Antibody Fv designs against a DUF2653 domain-containing protein from Sporosarcina

Target sequence (residues cited without a prefix): MEPLIISEQDIINSICLFMSHEKEIEPDEVEVELIYDDEAEMAFTAETCIQSETELIPTSKMIAALRLWIDLYTDLDGISAGIQLHFNENDGIYATVR

Starting Fv (heavy chain H: and light chain L:, each numbered sequentially): VH: EVQLVQSGAEVKKPGASVKVSCKASGYTISTYGTYWVRQAPGQGLEWIGEINLLFNIINFNEKFKSRATLTVDTSTSTAYLELSSLRSEDTAVYYCARDFFMDYWGQGTLVTVSS VL: DIQMTQSPSSLSASVGDRVTITCKASQNVKNLVAWFQQKPGKAPKGLIRSASTLESGVPSRFSGSGSGTDFTLTISSLQPEDFATYYCQQAKGPPSTFGQGTKVEIK

A model of the two together, with the target as the first chain:
């Protein structure tokens, strides 16, 4: 079965959506930068900026945002879906869903 | 303050098309999904579909997929539902609503299909 | 498609009564459930999102609970303005679906 691909921009937008509901603010108030560092304990993280306050978003929270997106917009189950984050120089950070 | 203001009532003949507008104010229409729902007289609520520009997603209830078109004009902050090949059973109040929990609703647009 | 089954379909109650409406999903929908109130001739109004979170401006006598497949809307002390039809909705996956509605009438 072919995996579903979630682009870098859709990962960013999923984090915006997730944080907007968590903090009860508008999605466009959330700025997101995805971070890949293969020498770090968590290779994939994100940094959000809301009203000049930054927050480090751990991999587990990035995955939670993607599970919400899967539940809302696909036929897949966000609880059971296998989500993997990837990096390459052409596509940046992206996710596969099985 | 979030508002969704819909176009006025329409009377159509079978086979015609209708286009209902939904003007959003108080939020950025391109960062929220817009749901479309209808309610036939004396009946419950029926989801027609959604459009979400943030994720480039349009989803339809299979019942309407061949006849419905959803668009958003970001320059006017207006969402549109177009329903073609109208039948008498399409007589209903048509609503737009913001987001997947539909926290804000338009006032409704009555579409009457009669011969 | 995920089915939402509401019960009861109608009920009669007096001002001051505690009213409970239930909704059962045919599949696990997590907490992706909302509740709506609709008065005759008017658009539905959001009451509860995420199964238990009150929408802005909704009186505290309304509450929601549940997760997975079983959900409850409770009105702790029914007021005259609460006589309406109530709907649950699941947002988990397309298509979004509604319960059949529960009409709450004055006794």
């Amino acid at each position: 079965m072919e995996p579903l691909i979630i682009s870098e921009q859709d990962i960013i937008n999923s984090i915006c959506l997730f944080m907007s509901h968590e903090k009860e603010i508008e999605p466009d108030e959330v700025e997101v930068e995805l971070i890949y560092d293969d020498e770090a304990e968590m290779a994939f993280t994100a940094e959000t900026c809301i009203q000049s306050e930054t927050e480090l978003i751990p991999t587990s929270k990035m995955i939670a945002a993607l599970r919400l997106w899967i539940d809302l917009y696909t036929d897949l189950d966000g609880i059971s879906a296998g989500i993997q984050l990837h990096f390459n120089e052409n596509d940046g950070i992206y996710a596969t869903v099985r | 303050e979030v508002q969704l203001v819909q176009s006025g009532a329409e009377v159509k003949k079978p086979g015609a098309s209708v286009k209902v507008s939904c003007k959003a104010s108080g939020y950025t229409i391109s960062t929220y999904g817009t749901y479309w729902v209808r309610q036939a007289p004396g009946q419950g609520l029926e989801w027609i579909g959604e459009i979400n520009l943030l994720f480039n997603i349009i989803n339809f209830n299979e019942k309407f997929k061949s006849r419905a078109t959803l668009t958003v004009d970001t320059s006017t902050s207006t969402a549109y539902l177009e329903l073609s090949s109208l039948r008498s059973e399409d007589t209903a109040v048509y609503y737009c609503a913001r987001d997947f929990f539909m926290d804000y609703w338009g006032q409704g647009t009555l579409v009457t299909v009669s011969s | 498609d995920i089915q939402m089954t509401q019960s009861p379909s109608s009920l009669s109650a007096s001002v001051g009564d505690r009213v409970t409406i239930t909704c059962k999903a045919s599949q696990n929908v997590k907490n992706l459930v909302a509740w709506f109130q609709q008065k005759p001739g008017k658009a539905p109004k959001g009451l509860i999102r995420s199964a238990s979170t009150l929408e802005s401006g909704v009186p505290s006598r309304f509450s929601g609970s549940g997760s997975g497949t079983d959900f409850t809307l409770t009105i702790s002390s029914l007021q005259p303005e609460d006589f309406a039809t109530y709907y649950c909705q699941q947002a988990k996956g397309p298509p979004s679906t509604f319960g059949q509605g529960t009409k709450v009438e004055i006794k």

All structures and effects described here were computed, and none was measured.

Design 1. The substitutions were H:Tyr27→Arg, H:Arg98→Lys and H:Phe100→Asp. H:Tyr27 had grazed Glu26, while in CDR-H3, H:Arg98 had formed a salt bridge with Glu26 and H:Phe100 had rested against Leu17, His21 and Leu72. Predicted binding was severely impaired, and no reliable pose emerged. Placing a carboxylate on a largely nonpolar patch was a plausible cause, although the substitutions were not separated.

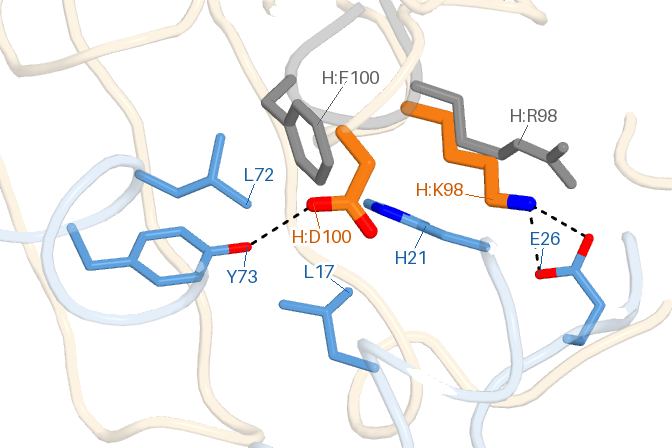
H:Phe100→Asp and H:Arg98→Lys near Leu17, His21, Glu26, Leu72 and Tyr73, with old side chains gray, new ones orange and target residues blue. Only one of the repeated predictions is pictured each time, with dashes for its possible hydrogen bonds; the text follows the consensus of the predictions, so the two can differ.

Design 2. L:Leu32→Tyr and L:Pro94→Met replaced residues that had touched Leu68 and Tyr73, respectively. Their introduction was predicted to weaken binding. L:Tyr32 kept the Leu68 contact and hydrogen-bonded to Asp71, but L:Met94 only brushed Asp75, and L:Lys92 lost its backbone hydrogen bond to Leu72. Disturbing CDR-L3 may have cost more than the new bond returned.

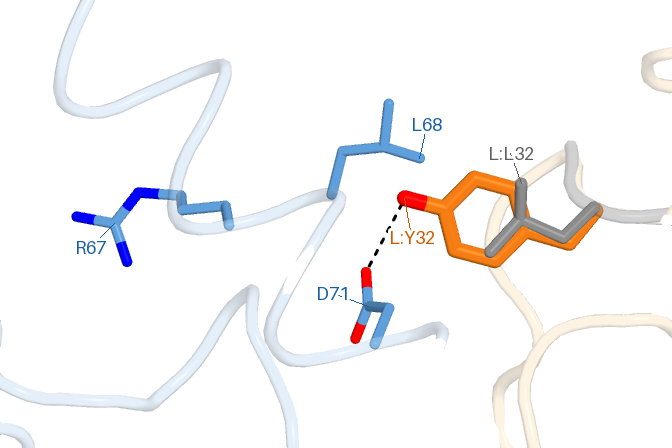
L:Leu32→Tyr with Arg67, Leu68 and Asp71.

Design 3. H:Thr28→Val, H:Phe55→Asp and H:Phe100→Leu were combined. H:Thr28 had hydrogen-bonded to Asp28, H:Phe55 of CDR-H2 had lain against Asp10, Asn13, Ser14, Leu17, Trp69 and Tyr73, and H:Phe100 had shared Leu17 with it. The modelled binder held the target far less firmly and could not be placed with confidence. Valine lacks the hydroxyl that bonded to Asp28, and losing both rings probably stripped much of the hydrophobic contact.

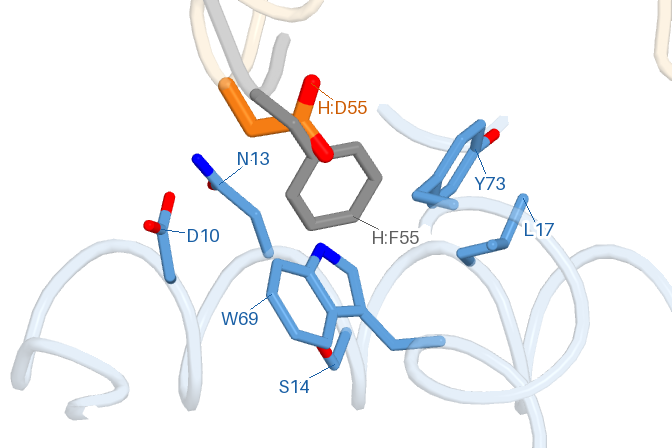
H:Phe55→Asp, overlaid on the earlier pose, with Asp10, Asn13, Ser14, Leu17, Trp69 and Tyr73.

Design 4. H:Tyr27→Asn and H:Arg98→Ser changed two neighbours of Glu26, the first a marginal contact and the second its salt-bridge partner. Against the best design so far, still the starting Fv, predicted binding was much weaker, with no dependable pose. Serine cannot replace the charge pair, and the tyrosine may have supported the shape of CDR-H1.

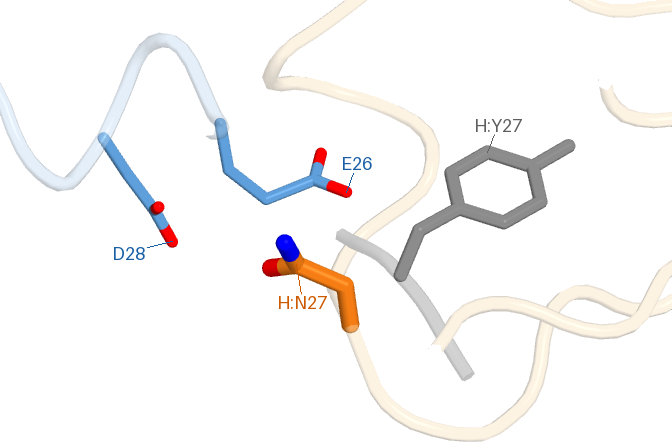
H:Tyr27→Asn with Glu26 and Asp28.

Design 5. This design carried H:Gly26→Ser, L:Leu32→Ile and L:Gly93→Thr. H:Gly26 had lain at the edge of Glu26, L:Leu32 had touched Leu68, and L:Gly93 had made a backbone-to-backbone hydrogen bond with Asp71. Adding these substitutions was expected to make binding far weaker, and the complex was left undefined. A side chain at L:93 might have obstructed the close approach of the two backbones.

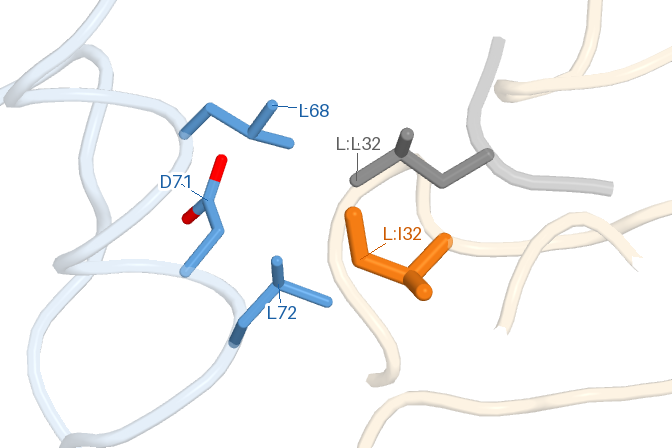
L:Leu32→Ile with Leu68, Asp71 and Leu72.

Design 6. H:Tyr32→Ser and H:Asp99→Tyr were introduced. H:Tyr32 had hydrogen-bonded to Glu26 and leaned on Glu26 and Pro27, and H:Asp99 had hydrogen-bonded to His21. Computed binding was greatly impaired, with no trustworthy placement. Serine was probably too short to stand in for the ring, while tyrosine may have crowded the space near His21.

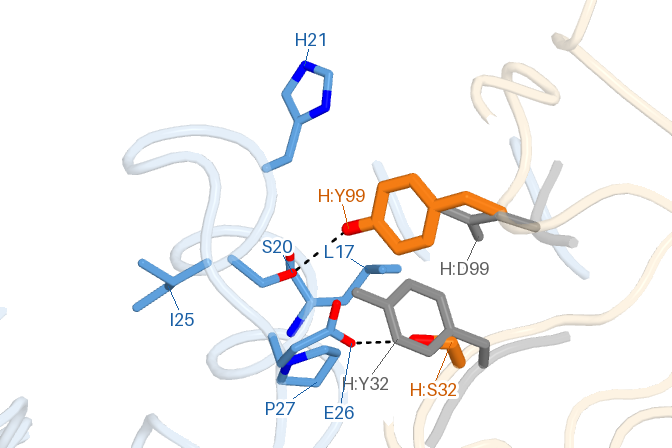
H:Tyr32→Ser and H:Asp99→Tyr with Leu17, Ser20, His21, Ile25, Glu26 and Pro27.

Design 7. The substitutions were H:Thr28→His, H:Leu54→Phe and L:Pro95→Thr. H:Thr28 had bonded to Asp28, H:Leu54 had met Asn13 through contact and a backbone hydrogen bond, and L:Pro95 had no steady partner. Binding was predicted to improve greatly, and this became the best design so far. H:His28 and H:Phe54 kept the earlier bonds, and the phenyl ring also reached Cys16 and Pro27, plausibly covering surface that leucine had left open. L:Thr95 stayed off the target, but nearby L:Lys92 exchanged its backbone bond with Leu72 for a bond to the Leu76 backbone. L:Lys30 gained a salt bridge with Asp77, and L:Leu32 reached Leu72. Either chain could have supplied the gain.

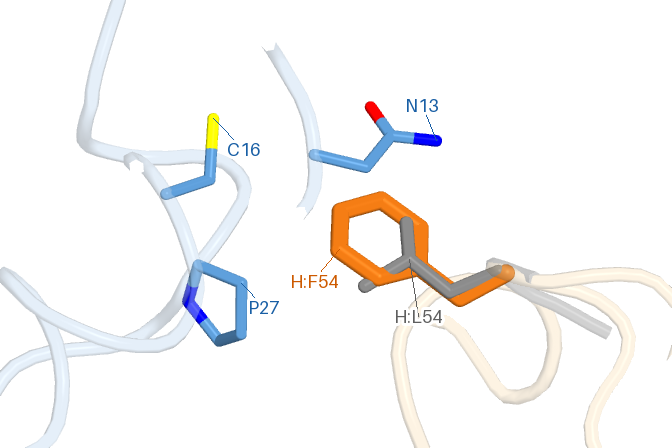
H:Leu54→Phe with Asn13, Cys16 and Pro27.

Design 8. H:His28→Thr, H:Asp99→Gly and L:Ser52→Thr were applied to design 7. H:His28 had bonded to Asp28 and H:Asp99 to His21, whereas L:Ser52 had made no lasting contact. The modelled binder held the target more firmly, and all three substitutions were carried forward. The restored H:Thr28 still bonded to Asp28, and neither H:Gly99 nor L:Thr52 engaged the target. The contacts did not explain the gain, though the bond to His21 appeared dispensable.

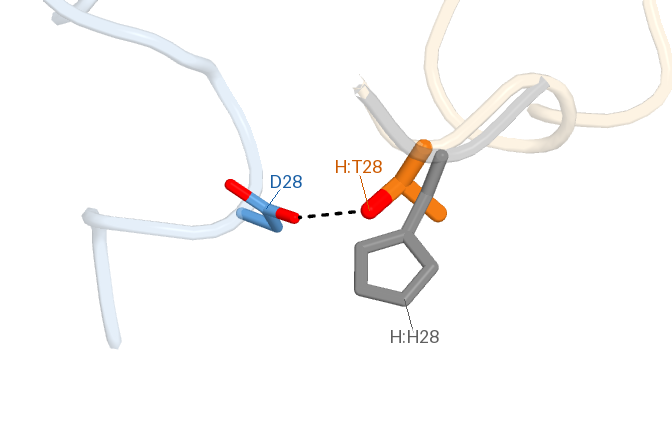
H:His28→Thr with Asp28.

Design 9. H:Tyr32→Phe, H:Phe100→Leu and L:Gly93→Leu altered residues that had met Glu26 and Pro27, the Leu17–His21–Leu72 patch, and the backbone of Asp71 and Leu72, respectively. Relative to design 8, predicted binding was far weaker, and the pose was uncertain. Phenylalanine cannot donate the hydrogen bond to Glu26, and the leucines may have been too small at H:100 and too large at L:93.

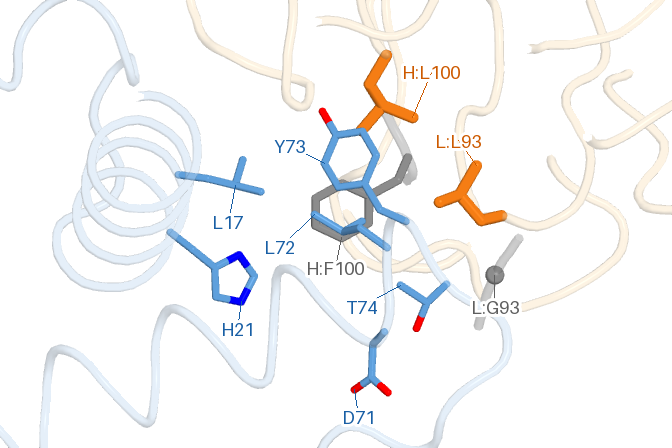
L:Gly93→Leu and H:Phe100→Leu with Leu17, His21, Asp71, Leu72, Tyr73 and Thr74.

Design 10. H:Tyr27→Lys and L:Ala91→Ile replaced peripheral residues, the first just touching Glu26 and the second Asp71 and Leu72. The pair was expected to make binding much weaker. L:Ile91 pressed against Leu72, but H:Lys27 found no stable partner, and the H:Thr28–Asp28, H:Thr31–Pro27 and H:Arg98–Glu26 interactions disappeared. This pattern suggested that CDR-H1 and its surroundings had shifted.

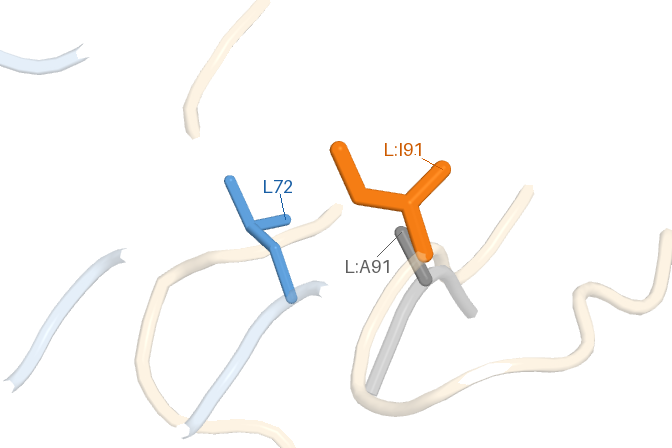
L:Ala91→Ile with Leu72.

Design 11. H:Phe55→Trp was paired with L:Lys30→Arg. H:Phe55 had occupied the site around Leu17, Trp69 and Tyr73, and L:Lys30 had formed salt bridges with Asp71 and Asp77. Predicted binding was strongly impaired, and no credible complex was obtained. Aromatic character and charge were both retained, so the larger side chains may simply have fitted poorly.

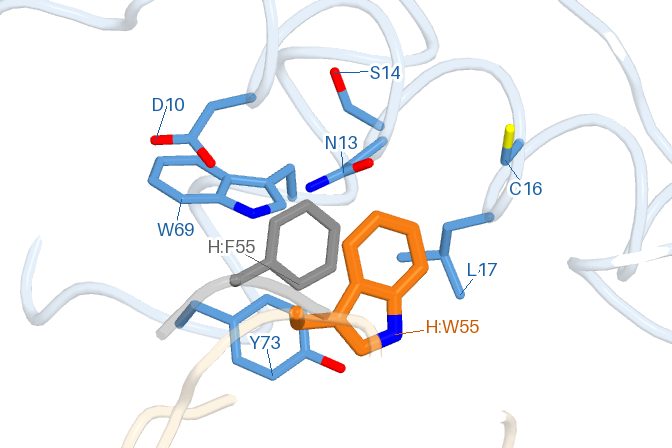
H:Phe55→Trp with Asp10, Asn13, Ser14, Cys16, Leu17, Trp69 and Tyr73.

Design 12. H:Tyr32→Lys, H:Phe55→Leu and H:Phe100→Tyr changed the ring beside Glu26 and Pro27 and both rings against Leu17. Binding was predicted to weaken sharply. H:Lys32 formed a salt bridge with Asp28, H:Leu55 left Leu17, Trp69 and Tyr73 for Asn13 and Pro27, and H:Tyr100 lost His21 while making a backbone hydrogen bond with Glu26. The H:Thr28–Asp28 and H:Asn52–Tyr73 bonds were lost. The heavy chain seemed to have slid into a poorer position.

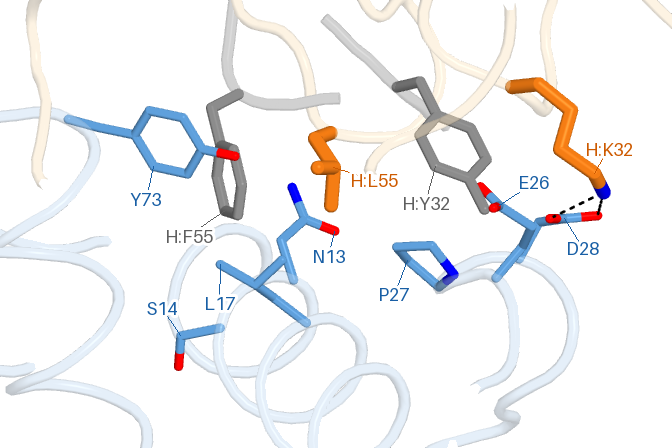
H:Phe55→Leu and H:Tyr32→Lys with Asn13, Ser14, Leu17, Glu26, Pro27, Asp28 and Tyr73.

Design 13. The substitutions were H:Tyr27→Gly, H:Tyr32→Asp and H:Phe101→Leu. H:Tyr32 had bonded to Glu26, while H:Tyr27 and H:Phe101 had skimmed Glu26 and His21, respectively. In the model, the binder held the target much less firmly. H:Gly27 and H:Leu101 made no steady contact, and H:Asp32 sat close to Glu26, where like charges probably repelled. The bonds from H:Thr28 and H:Asn52 were again absent.

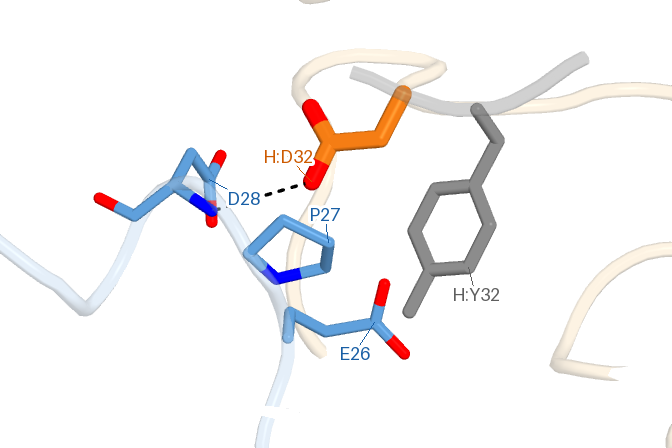
H:Tyr32→Asp with Glu26, Pro27 and Asp28.

Design 14. H:Tyr27→Asn, H:Asn52→Lys and H:Phe54→Leu were combined. H:Tyr27 had bordered Glu26, H:Asn52 had hydrogen-bonded to Tyr73, and H:Phe54 had covered Asn13, Cys16 and Pro27. Compared with the best design so far, computed binding was far weaker, without a settled pose. Leucine at H:54 had been compatible with a defined complex in the starting Fv, so suspicion fell more on the other two substitutions.

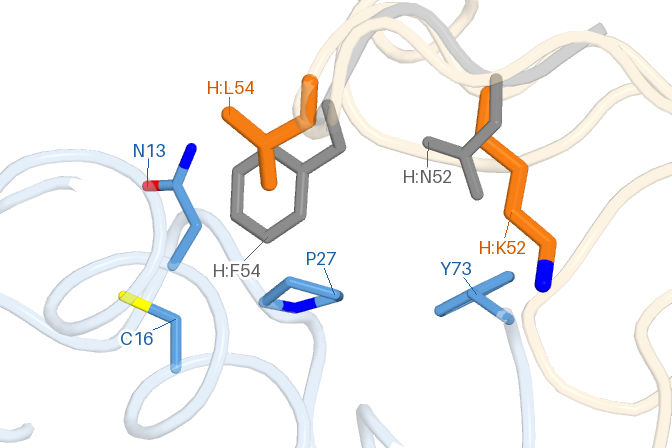
H:Phe54→Leu and H:Asn52→Lys, overlaid on the earlier pose, with Asn13, Cys16, Pro27 and Tyr73.

Design 15. H:Thr31→Trp, H:Asn52→Met and H:Phe55→His replaced a contact with Pro27, the hydrogen bond to Tyr73 and the ring against Leu17 and Trp69. These were expected to make binding far weaker, and the binder's position remained unresolved. Methionine lacks the bonding amide, histidine is smaller and more polar than phenylalanine, and tryptophan may have been too bulky beside Pro27.

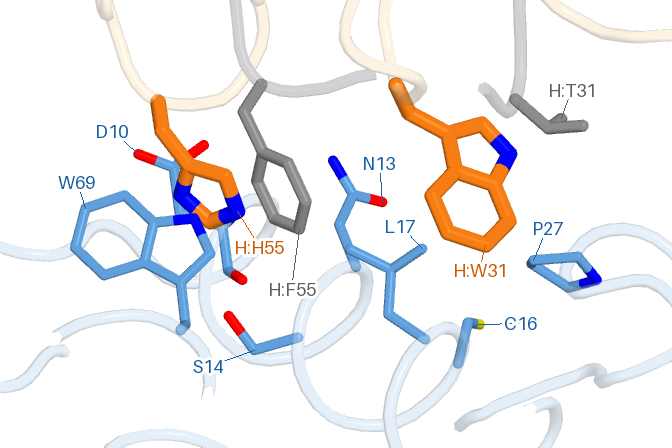
H:Phe55→His and H:Thr31→Trp with Asp10, Asn13, Ser14, Cys16, Leu17, Pro27 and Trp69.

Design 16. H:Phe54→Asn and L:Ala91→Ser placed polar groups where the old residues had covered Asn13, Cys16 and Pro27 and had grazed Asp71 and Leu72, respectively. Predicted binding was heavily impaired. H:Asn54 scarcely reached Asn13, L:Ser91 stayed marginal, and CDR-H1 lost its hydrogen bonds to Glu26 and Asp28. The ring at H:54 may have helped hold that neighbouring loop against the target.

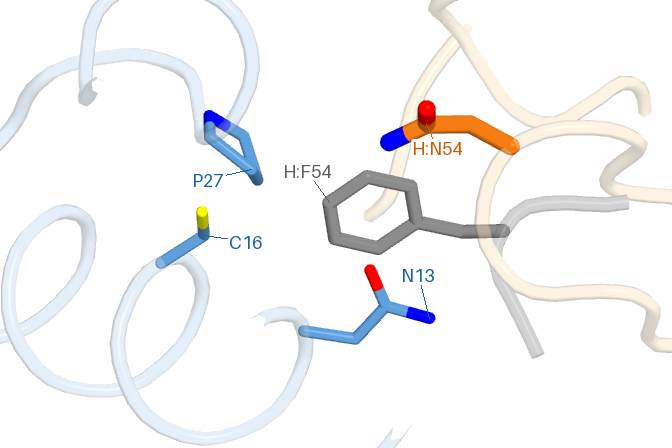
H:Phe54→Asn with Asn13, Cys16 and Pro27.

Design 17. H:Arg98→His and L:Ala91→Val changed the salt-bridge partner of Glu26 and the small residue near Asp71 and Leu72. Binding was predicted to weaken greatly. H:His98 and L:Val91 made only glancing contact with Glu26 and Leu72, respectively, and H:Thr31 moved from Pro27 to Asp28. Histidine, shorter and mostly neutral, was probably a poor substitute for arginine.

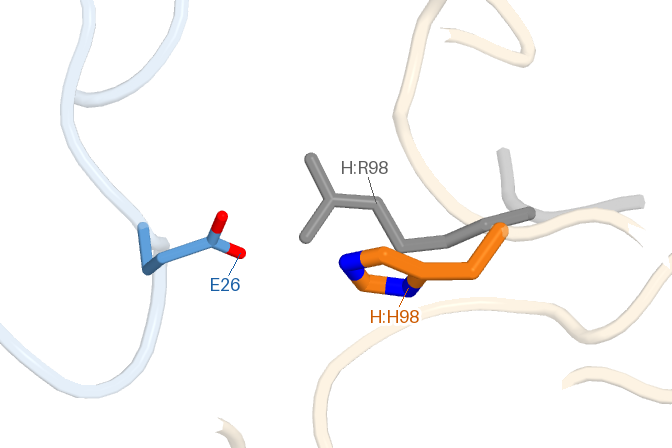
H:Arg98→His with Glu26.

Design 18. H:Tyr32→His and L:Ser96→Thr were introduced into design 8. H:Tyr32 had bonded to Glu26 and rested on Glu26 and Pro27, while L:Ser96 had no regular contact. The modelled binder held the target more firmly, and both substitutions were kept. H:His32 preserved the Glu26 bond and the Pro27 contact, L:Thr96 remained off the target, and L:Lys30 gained contact with Ile79. A compact ring able to donate a hydrogen bond may have suited H:32, but an indirect effect of L:Thr96 was equally possible.

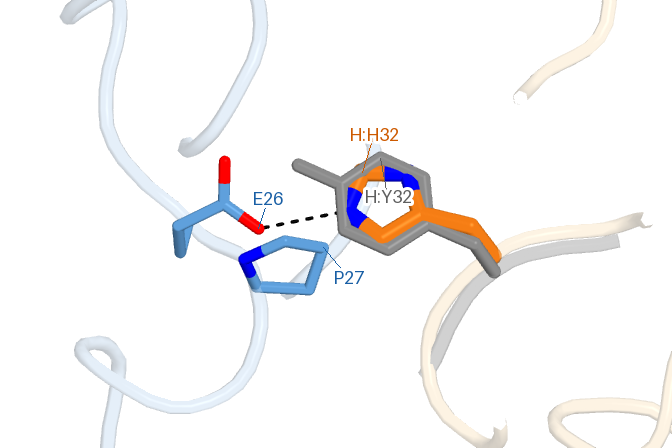
H:Tyr32→His with Glu26 and Pro27.

Design 18 was the best overall, with a confidently modelled interface and far better predicted binding than the starting Fv. It carried H:Tyr32→His, H:Leu54→Phe, H:Asp99→Gly, L:Ser52→Thr, L:Pro95→Thr and L:Ser96→Thr.

Final sequence: VH: EVQLVQSGAEVKKPGASVKVSCKASGYTISTHGTYWVRQAPGQGLEWIGEINLFFNIINFNEKFKSRATLTVDTSTSTAYLELSSLRSEDTAVYYCARGFFMDYWGQGTLVTVSS VL: DIQMTQSPSSLSASVGDRVTITCKASQNVKNLVAWFQQKPGKAPKGLIRSATTLESGVPSRFSGSGSGTDFTLTISSLQPEDFATYYCQQAKGPTTTFGQGTKVEIK

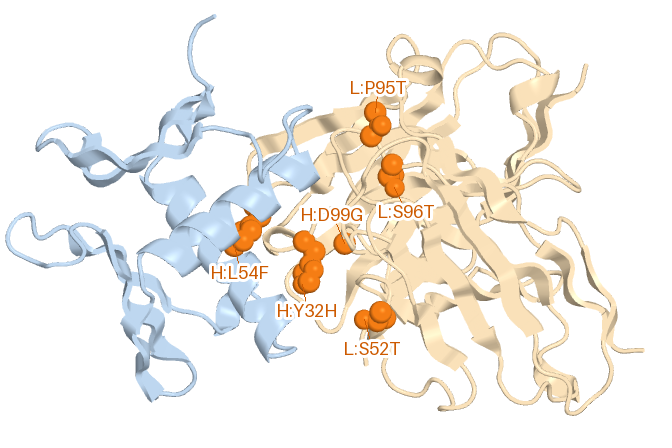
The whole final complex, with the target pale blue, the binder pale orange and side chains differing from the start as orange spheres.

Because substitutions were always made together, preferences at single positions remained inferences. The predictions favored phenylalanine at H:54, H:55 and H:100, covering the surface formed by Asn13, Cys16, Leu17, His21, Pro27, Trp69, Leu72 and Tyr73. Around these rings they favored positive charges facing the target's acidic residues: H:Arg98 with Glu26, L:Lys30 with Asp71 and Asp77, and framework L:Arg49 with Glu24. Hydrogen bonds were supplied by a donor ring at H:32 to Glu26, threonine or histidine at H:28 to Asp28, and H:Asn52 to Tyr73, while L:Lys92 and L:Gly93 bonded to the target backbone between Asp71 and Leu76.

The predictions disfavored acidic side chains beside Glu26 or on the hydrophobic patch, and side chains at L:93. Designs that replaced H:Phe55, H:Arg98 or H:Phe100, even conservatively, all fared far worse, as did those that changed H:Tyr27 or L:Ala91, so even residues with little direct contact appeared best left in place.